User: The target is a predicted kinase from Streptomycetaceae.

Target sequence: MVFKLVESAQARWRAVTAPHLVALVRAGTRFSGGGQGADGGGPSDSFTRMDEVDLLPHLDGTERGLVVMMCGLPGSGKSTYARALESRGYTRLSIDEVVWARIGHDAADLDPADYERLKAAVEQELWNELLELMEAKLPVVIDYSFWNRATRERYKAAVESHGCRWELIRLRADLDTLRRRLAVRNEQTGANSVTVSDEVLERYFAAFEEPVGEGERVIVQE

Starting binder sequence: EREAAKRVLRRRLRRLRELGARPFRRNASGREYDQIFAKARRKAAVLVESGTLTLEEIKEIYEEFA

Modelled complex:
Amino acid sequence: MVFKLVESAQARWRAVTAPHLVALVRAGTRFSGGGQGADGGGPSDSFTRMDEVDLLPHLDGTERGLVVMMCGLPGSGKSTYARALESRGYTRLSIDEVVWARIGHDAADLDPADYERLKAAVEQELWNELLELMEAKLPVVIDYSFWNRATRERYKAAVESHGCRWELIRLRADLDTLRRRLAVRNEQTGANSVTVSDEVLERYFAAFEEPVGEGERVIVQE
Amino acid sequence: EREAAKRVLRRRLRRLRELGARPFRRNASGREYDQIFAKARRKAAVLVESGTLTLEEIKEIYEEFA
């Protein structure tokens, strides 16, 4: 087991060398959006497949310099929507995904202070990546909750200052819908998800600063 | 734009080189390596498909980290 994992990591590094470059690029383009290995097995597609997500029509293809900002609570379908955009060629920025890759277990098992420090460090790294992506005019989807207005304004200002355009996609659901979706999700995925108690969800719902007049596009979830 | 796109790809490849040089760690570095490996491959494909970089430029960047 251990010996096998070490060899696999070294073998994968060698596979990105020049002798294998054409095969690696062709495999990526041939399976465009189809690969599942990178995101740790993903959610079960028995509910919604990425090609079955109803993306807003102008987001179905990529646009140079477009930054999509997801906005929603746990259970709203935010990450499913963002992954569908990723399958279309957007670069998806997700704090939770990076944290999972680094710690290898449910982030809820960390000491809260350590978890918050890690999230802050990861957010800073992803912020720097966002700046580079915007310089390159590559399409991006920021898979964050964007629950508070101050953070939304900060990101919009950064996007505009780089000559890019943003879209704010609000996936909205009432509290009962969120509870129902989270209950189903927790049963089916089991691991790799932060467990959100009803009490925590209610606090998040009450604290959520609904975008109004912020240029948002609202998608109601049922 | 092209130079920024090269920096984006180089960032991921530098991280892969760093992870590949580390001794084995229980699952964490392997999972992070696999995630970054897949993201780099997907990025390279998107850059070629969009015409932002040529396949030759991608090859040259990968060779920097060989």

Advisor: Every structure and binding effect discussed here is inferred by computation rather than observed.

User: Binder R7, in helix 1, forms a salt bridge with target E135. Could R7E cost the binder some of its grip?

Advisor: Yes, the predicted grip loosens, and the starting design remains the incumbent. The mutant has no reliable placement on the target. Reversing the charge probably turns attraction to E135 into repulsion.

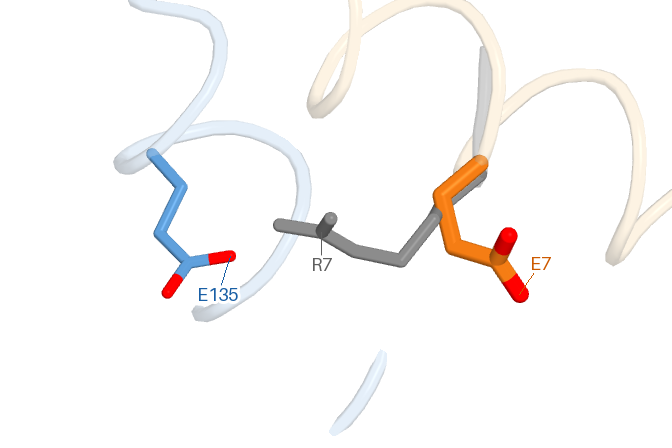
R7E beside target E135, with the old side chain gray, the new one orange and target residues blue. These views use one predicted model apiece and draw its polar contacts as dashes; the discussion ignores those that don't recur across predictions.

User: Binder I58, in helix 3, has no steady target contact. Is I58E better, worse or the same as the incumbent for binding?

Advisor: Worse, by prediction, so it is dropped. No convincing bound arrangement emerges. Contacts don't explain this, though a charge at a hydrophobic position may disturb the binder's own packing.

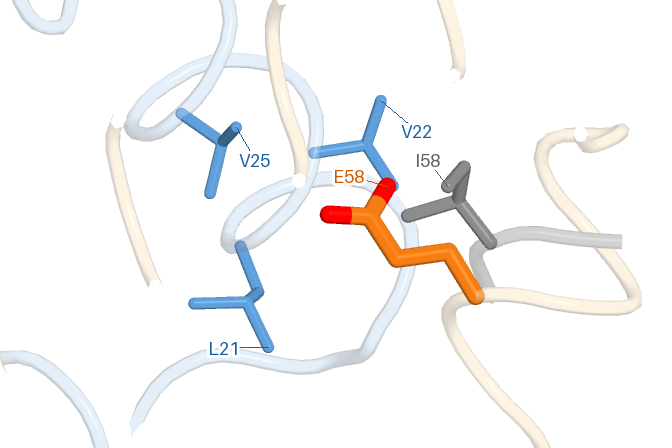
I58E with target L21, V22 and V25.

User: Binder N27, in helix 2, also lacks a steady partner. Does N27P tend to improve or spoil binding?

Advisor: It seems to do neither in the predictions, and the incumbent stays. Proline finds no partner either. The pose shifts, bringing binder V46 against target G89 and P139 while binder Q35 loses its hydrogen bond to the target's E97 backbone. Such changes may cancel.

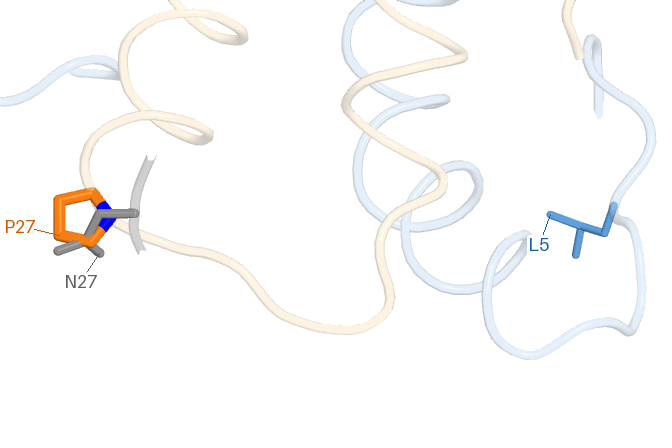
N27P with target L5.

User: Binder L55, in helix 3, grazes target V25. Will L55F let the binder engage more strongly?

Advisor: No, it is expected to engage about as strongly, so L55 stays. The larger ring rests against target L24, V25 and G28, but the binder shifts and its R31 and E32 lose packing around target A101. The gain at one patch may be spent at another.

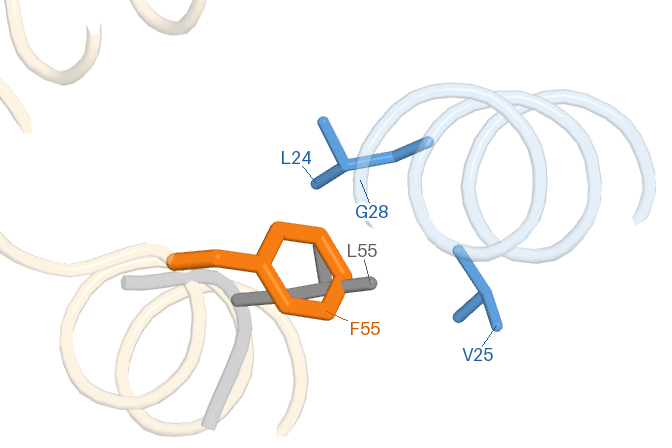
L55F with target L24, V25 and G28.

User: Binder Y33, in helix 2, lies against target R12. Does the Y33T mutant bind less well than the incumbent?

Advisor: No, just as well by prediction, and the incumbent is unchanged. The shorter threonine makes no lasting contact. New interactions in the shifted pose, including a salt bridge from binder R15 to target E129, may compensate.

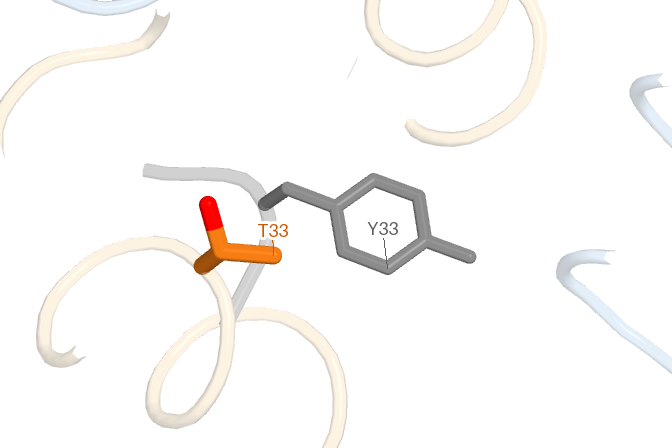
Y33T, with the old binder laid onto the new pose and no target residue near enough to draw.

User: Binder A4, in helix 1, nestles against target E135 and A136. Is complex formation favoured or disfavoured by A4R?

Advisor: Disfavoured, as modelled, so A4 stays. The mutant cannot be placed with confidence. Arginine is probably too bulky where the helix approaches the target so closely.

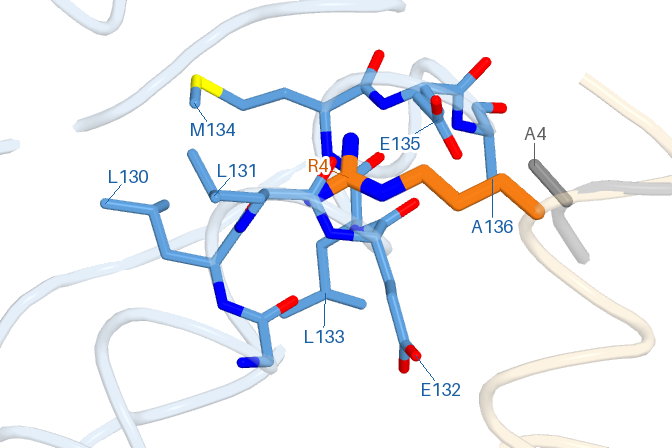
A4R laid onto the earlier pose, with target E129 through A136.

User: Binder E32, in helix 2, touches target A101 and forms a salt bridge with target R102. Could E32L cost the binder some grip?

Advisor: No, the computed grip stays as before, and so does the incumbent. Leucine holds no steady contact, while binder E1 and V46 gain packing on target A136 and G89, respectively. The salt bridge appears dispensable, perhaps because the binder can resettle.

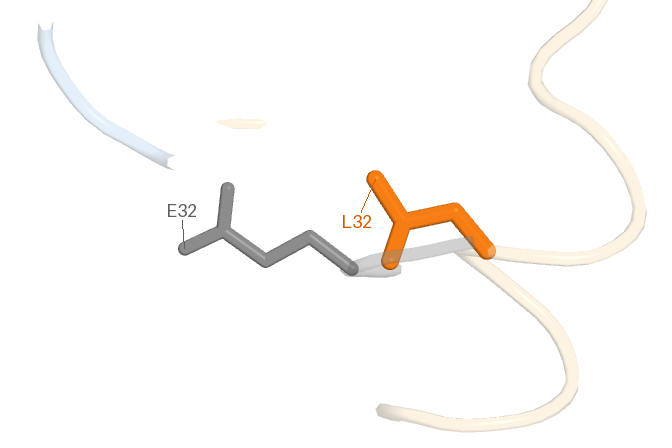
E32L, with the old binder laid onto the new pose and no target residue within drawing range.

User: Binder L13, in helix 1, just brushes target W13. Is L13F better, worse or the same for binding?

Advisor: Better, in the predictions, and this mutant becomes the incumbent. Yet F13 has no steady target contact, and the shifted binder loses its Y33 contact with target R12 and its R42 salt bridge with target E86. The contacts don't explain the gain.

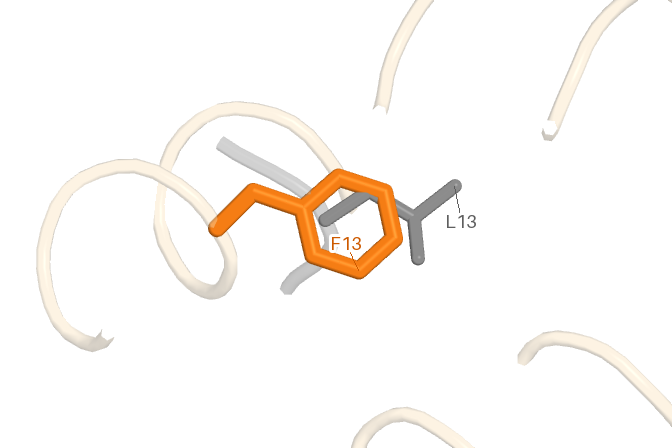
L13F, with no target residue close enough to draw.

User: Binder V46, in helix 2, now sits against target G89. Does V46I tend to improve or spoil binding?

Advisor: It tends to spoil predicted binding, so valine is kept. No dependable pose is found. Packing against glycine means lying close to the target's backbone, which may leave no room for an extra methyl group.

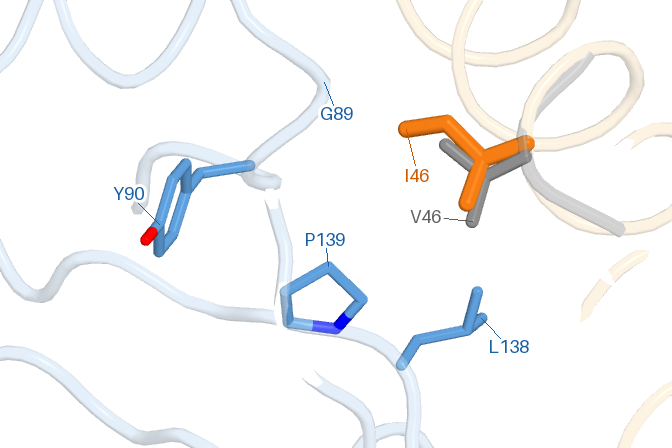
V46I laid onto the earlier pose, with target G89, Y90, L138 and P139.

User: Binder R31, in helix 2, lies along target W100, A101 and G104 and hydrogen-bonds to the W100 backbone. Will R31L let the binder engage more strongly?

Advisor: No, less strongly by prediction, and R31 stays. The mutant's position on the target is uncertain. Arginine can donate hydrogen bonds to the exposed carbonyls at a helix end, and leucine's inability to do so is the likely problem.

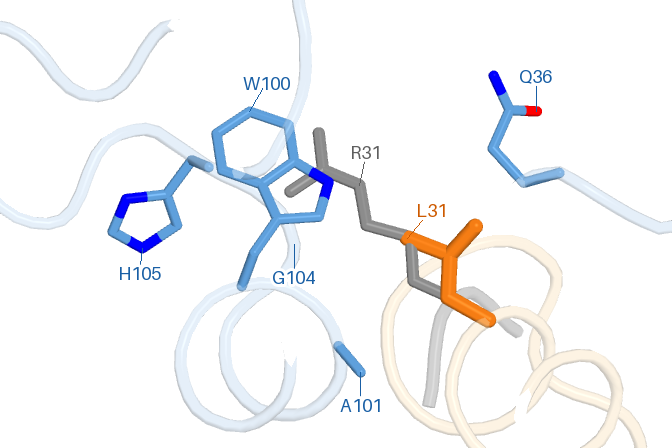
R31L with target Q36, W100, A101, G104 and H105.

User: Binder E1, in the N-terminal loop, forms a salt bridge with target R64 and touches target K137. Does E1L bind less well than the incumbent?

Advisor: Yes, it is predicted to bind less well and is set aside. It yields no trustworthy pose. An acidic residue probably suits these basic neighbours better than a hydrophobic one.

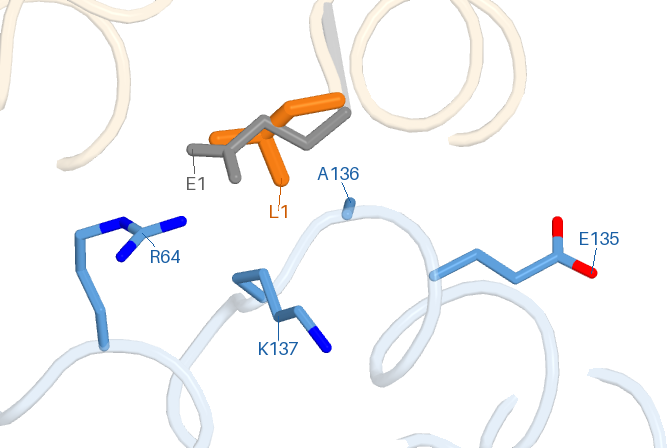
E1L laid onto the earlier pose, with target R64, E135, A136 and K137.

User: Binder F37, in helix 2, has no steady target contact in the incumbent. Is complex formation favoured or disfavoured by F37A?

Advisor: Disfavoured, as computed, so F37 remains. Alanine skims target T17, and the shifted binder brings its F13 onto target W13 and its R41 onto target H20. These gains don't account for the result; the ring may help support the binder's fold.

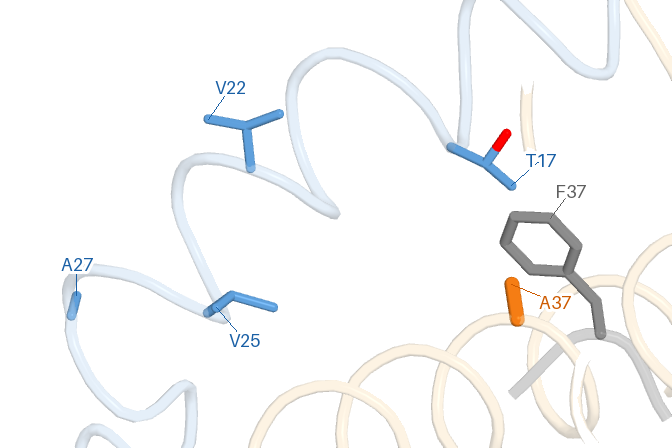
F37A with target T17, V22, V25 and A27.

User: Binder R12, in helix 1, forms a salt bridge with target E129. Could R12Y cost the binder some of its grip?

Advisor: No, the predicted grip tightens greatly, and R12Y joins L13F in the incumbent. Tyrosine both hydrogen-bonds to E129 and packs against it. As the pose shifts, binder V8 reaches target L138, binder R11 meets target N128, and binder R31 hydrogen-bonds to the target's A101 backbone. Binder K39 loses its salt bridge with target E86 but escapes the like charge of target R92. The ring probably fits this partly hydrophobic patch better while keeping a polar link to E129.

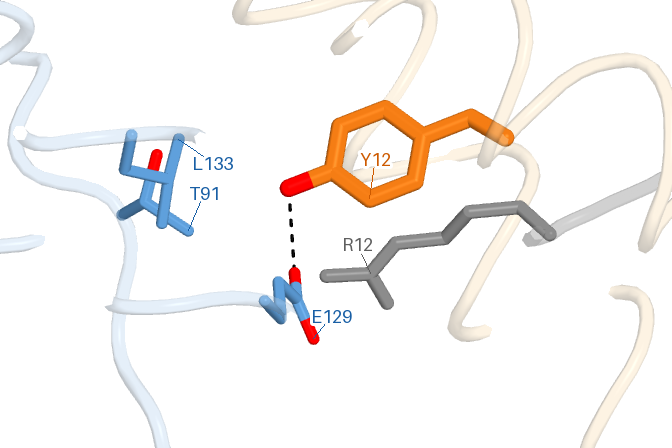
Binder mutation R12Y with target T91, E129 and L133.

User: Binder K59, in helix 3, touches target V22 and sits near the like-charged target R26. Is K59E better, worse or the same as the incumbent?

Advisor: About the same in predicted binding, so it is not carried forward. Glutamate keeps the V22 contact and forms a salt bridge with R26. That pair may be too exposed to water to add much, or be offset by binder R11 leaving target N128.

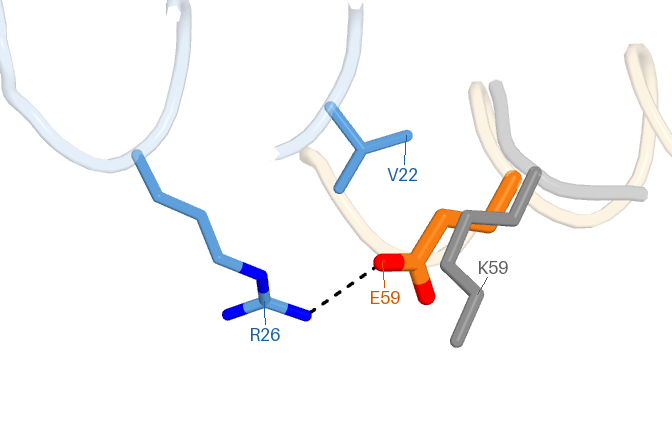
K59E with target V22 and R26.

User: Binder R11, in helix 1, runs along target N128 and E129 and forms a salt bridge with target E132. Does R11H tend to improve or spoil binding?

Advisor: It tends to spoil it, as modelled, and R11 stays. Histidine keeps none of those contacts, although binder Y33 gains one with target W13. Shorter and mostly neutral, histidine probably lacks the reach and charge for this acidic helix.

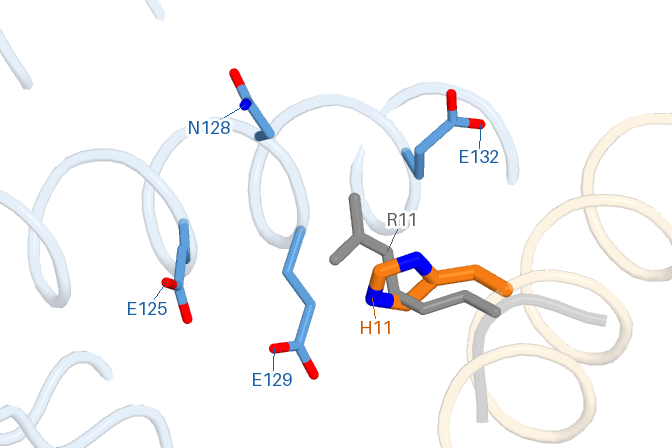
R11H with target E125, N128, E129 and E132.

User: Binder K43, in helix 2, hydrogen-bonds to target T91 and the backbone of target G89. Will K43A let the binder engage more strongly?

Advisor: Yes, more strongly by prediction, and the mutation enters the incumbent. Alanine only grazes target L138, but the pose shifts so that binder V46 meets target G89 and L138, and binder K39 meets target E129. Removing the long lysine may allow closer packing that outweighs the lost hydrogen bonds.

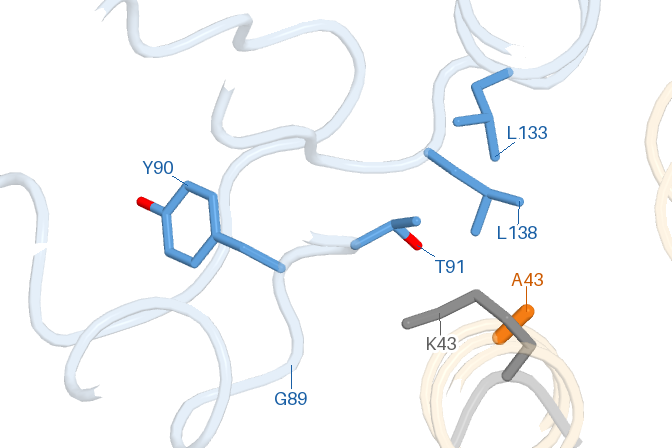
K43A with target G89, Y90, T91, L133 and L138.

User: Which design is best overall?

Advisor: The one carrying R12Y, L13F and K43A, which is predicted to bind far better than the start, with a confidently modelled interface.

Final sequence: EREAAKRVLRRYFRRLRELGARPFRRNASGREYDQIFAKARRAAAVLVESGTLTLEEIKEIYEEFA

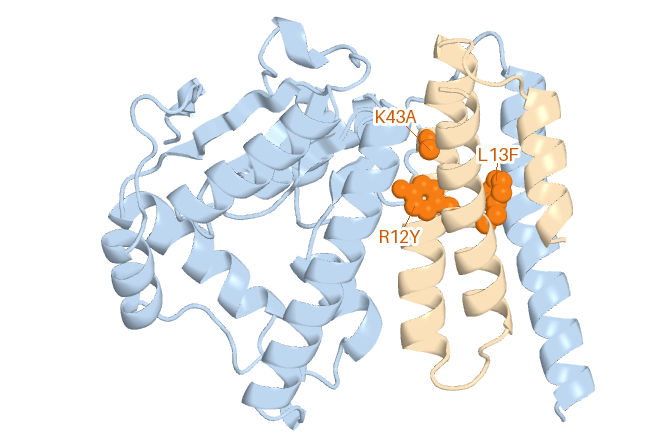
The final complex, with the target pale blue, the binder pale orange and the side chains of R12Y, L13F and K43A as orange spheres.

User: What does this target want from a binder?

Advisor: The predictions favour binder helix 1 lying along the target's acidic stretch from E125 to A136. That calls for arginines at binder positions 7 and 11 to meet target E135 and E132, tyrosine at 12 for target E129, and a small residue at 4. Phenylalanine is preferred to leucine at binder position 13, where it ends up against target W13 and L21.

On binder helix 2, they favour arginine at 31 for the target backbone at W100 and A101, phenylalanine over alanine at 37, and compact residues near target G89 and L138: alanine at 43 and valine at 46.

They argue against extra bulk at binder positions 4 and 46, glutamate at 7 or 58, histidine at 11, and leucine in place of E1 or R31. The mutations tried at 27, 32, 33, 55 and 59 leave predicted binding about the same, even where they add packing or a salt bridge.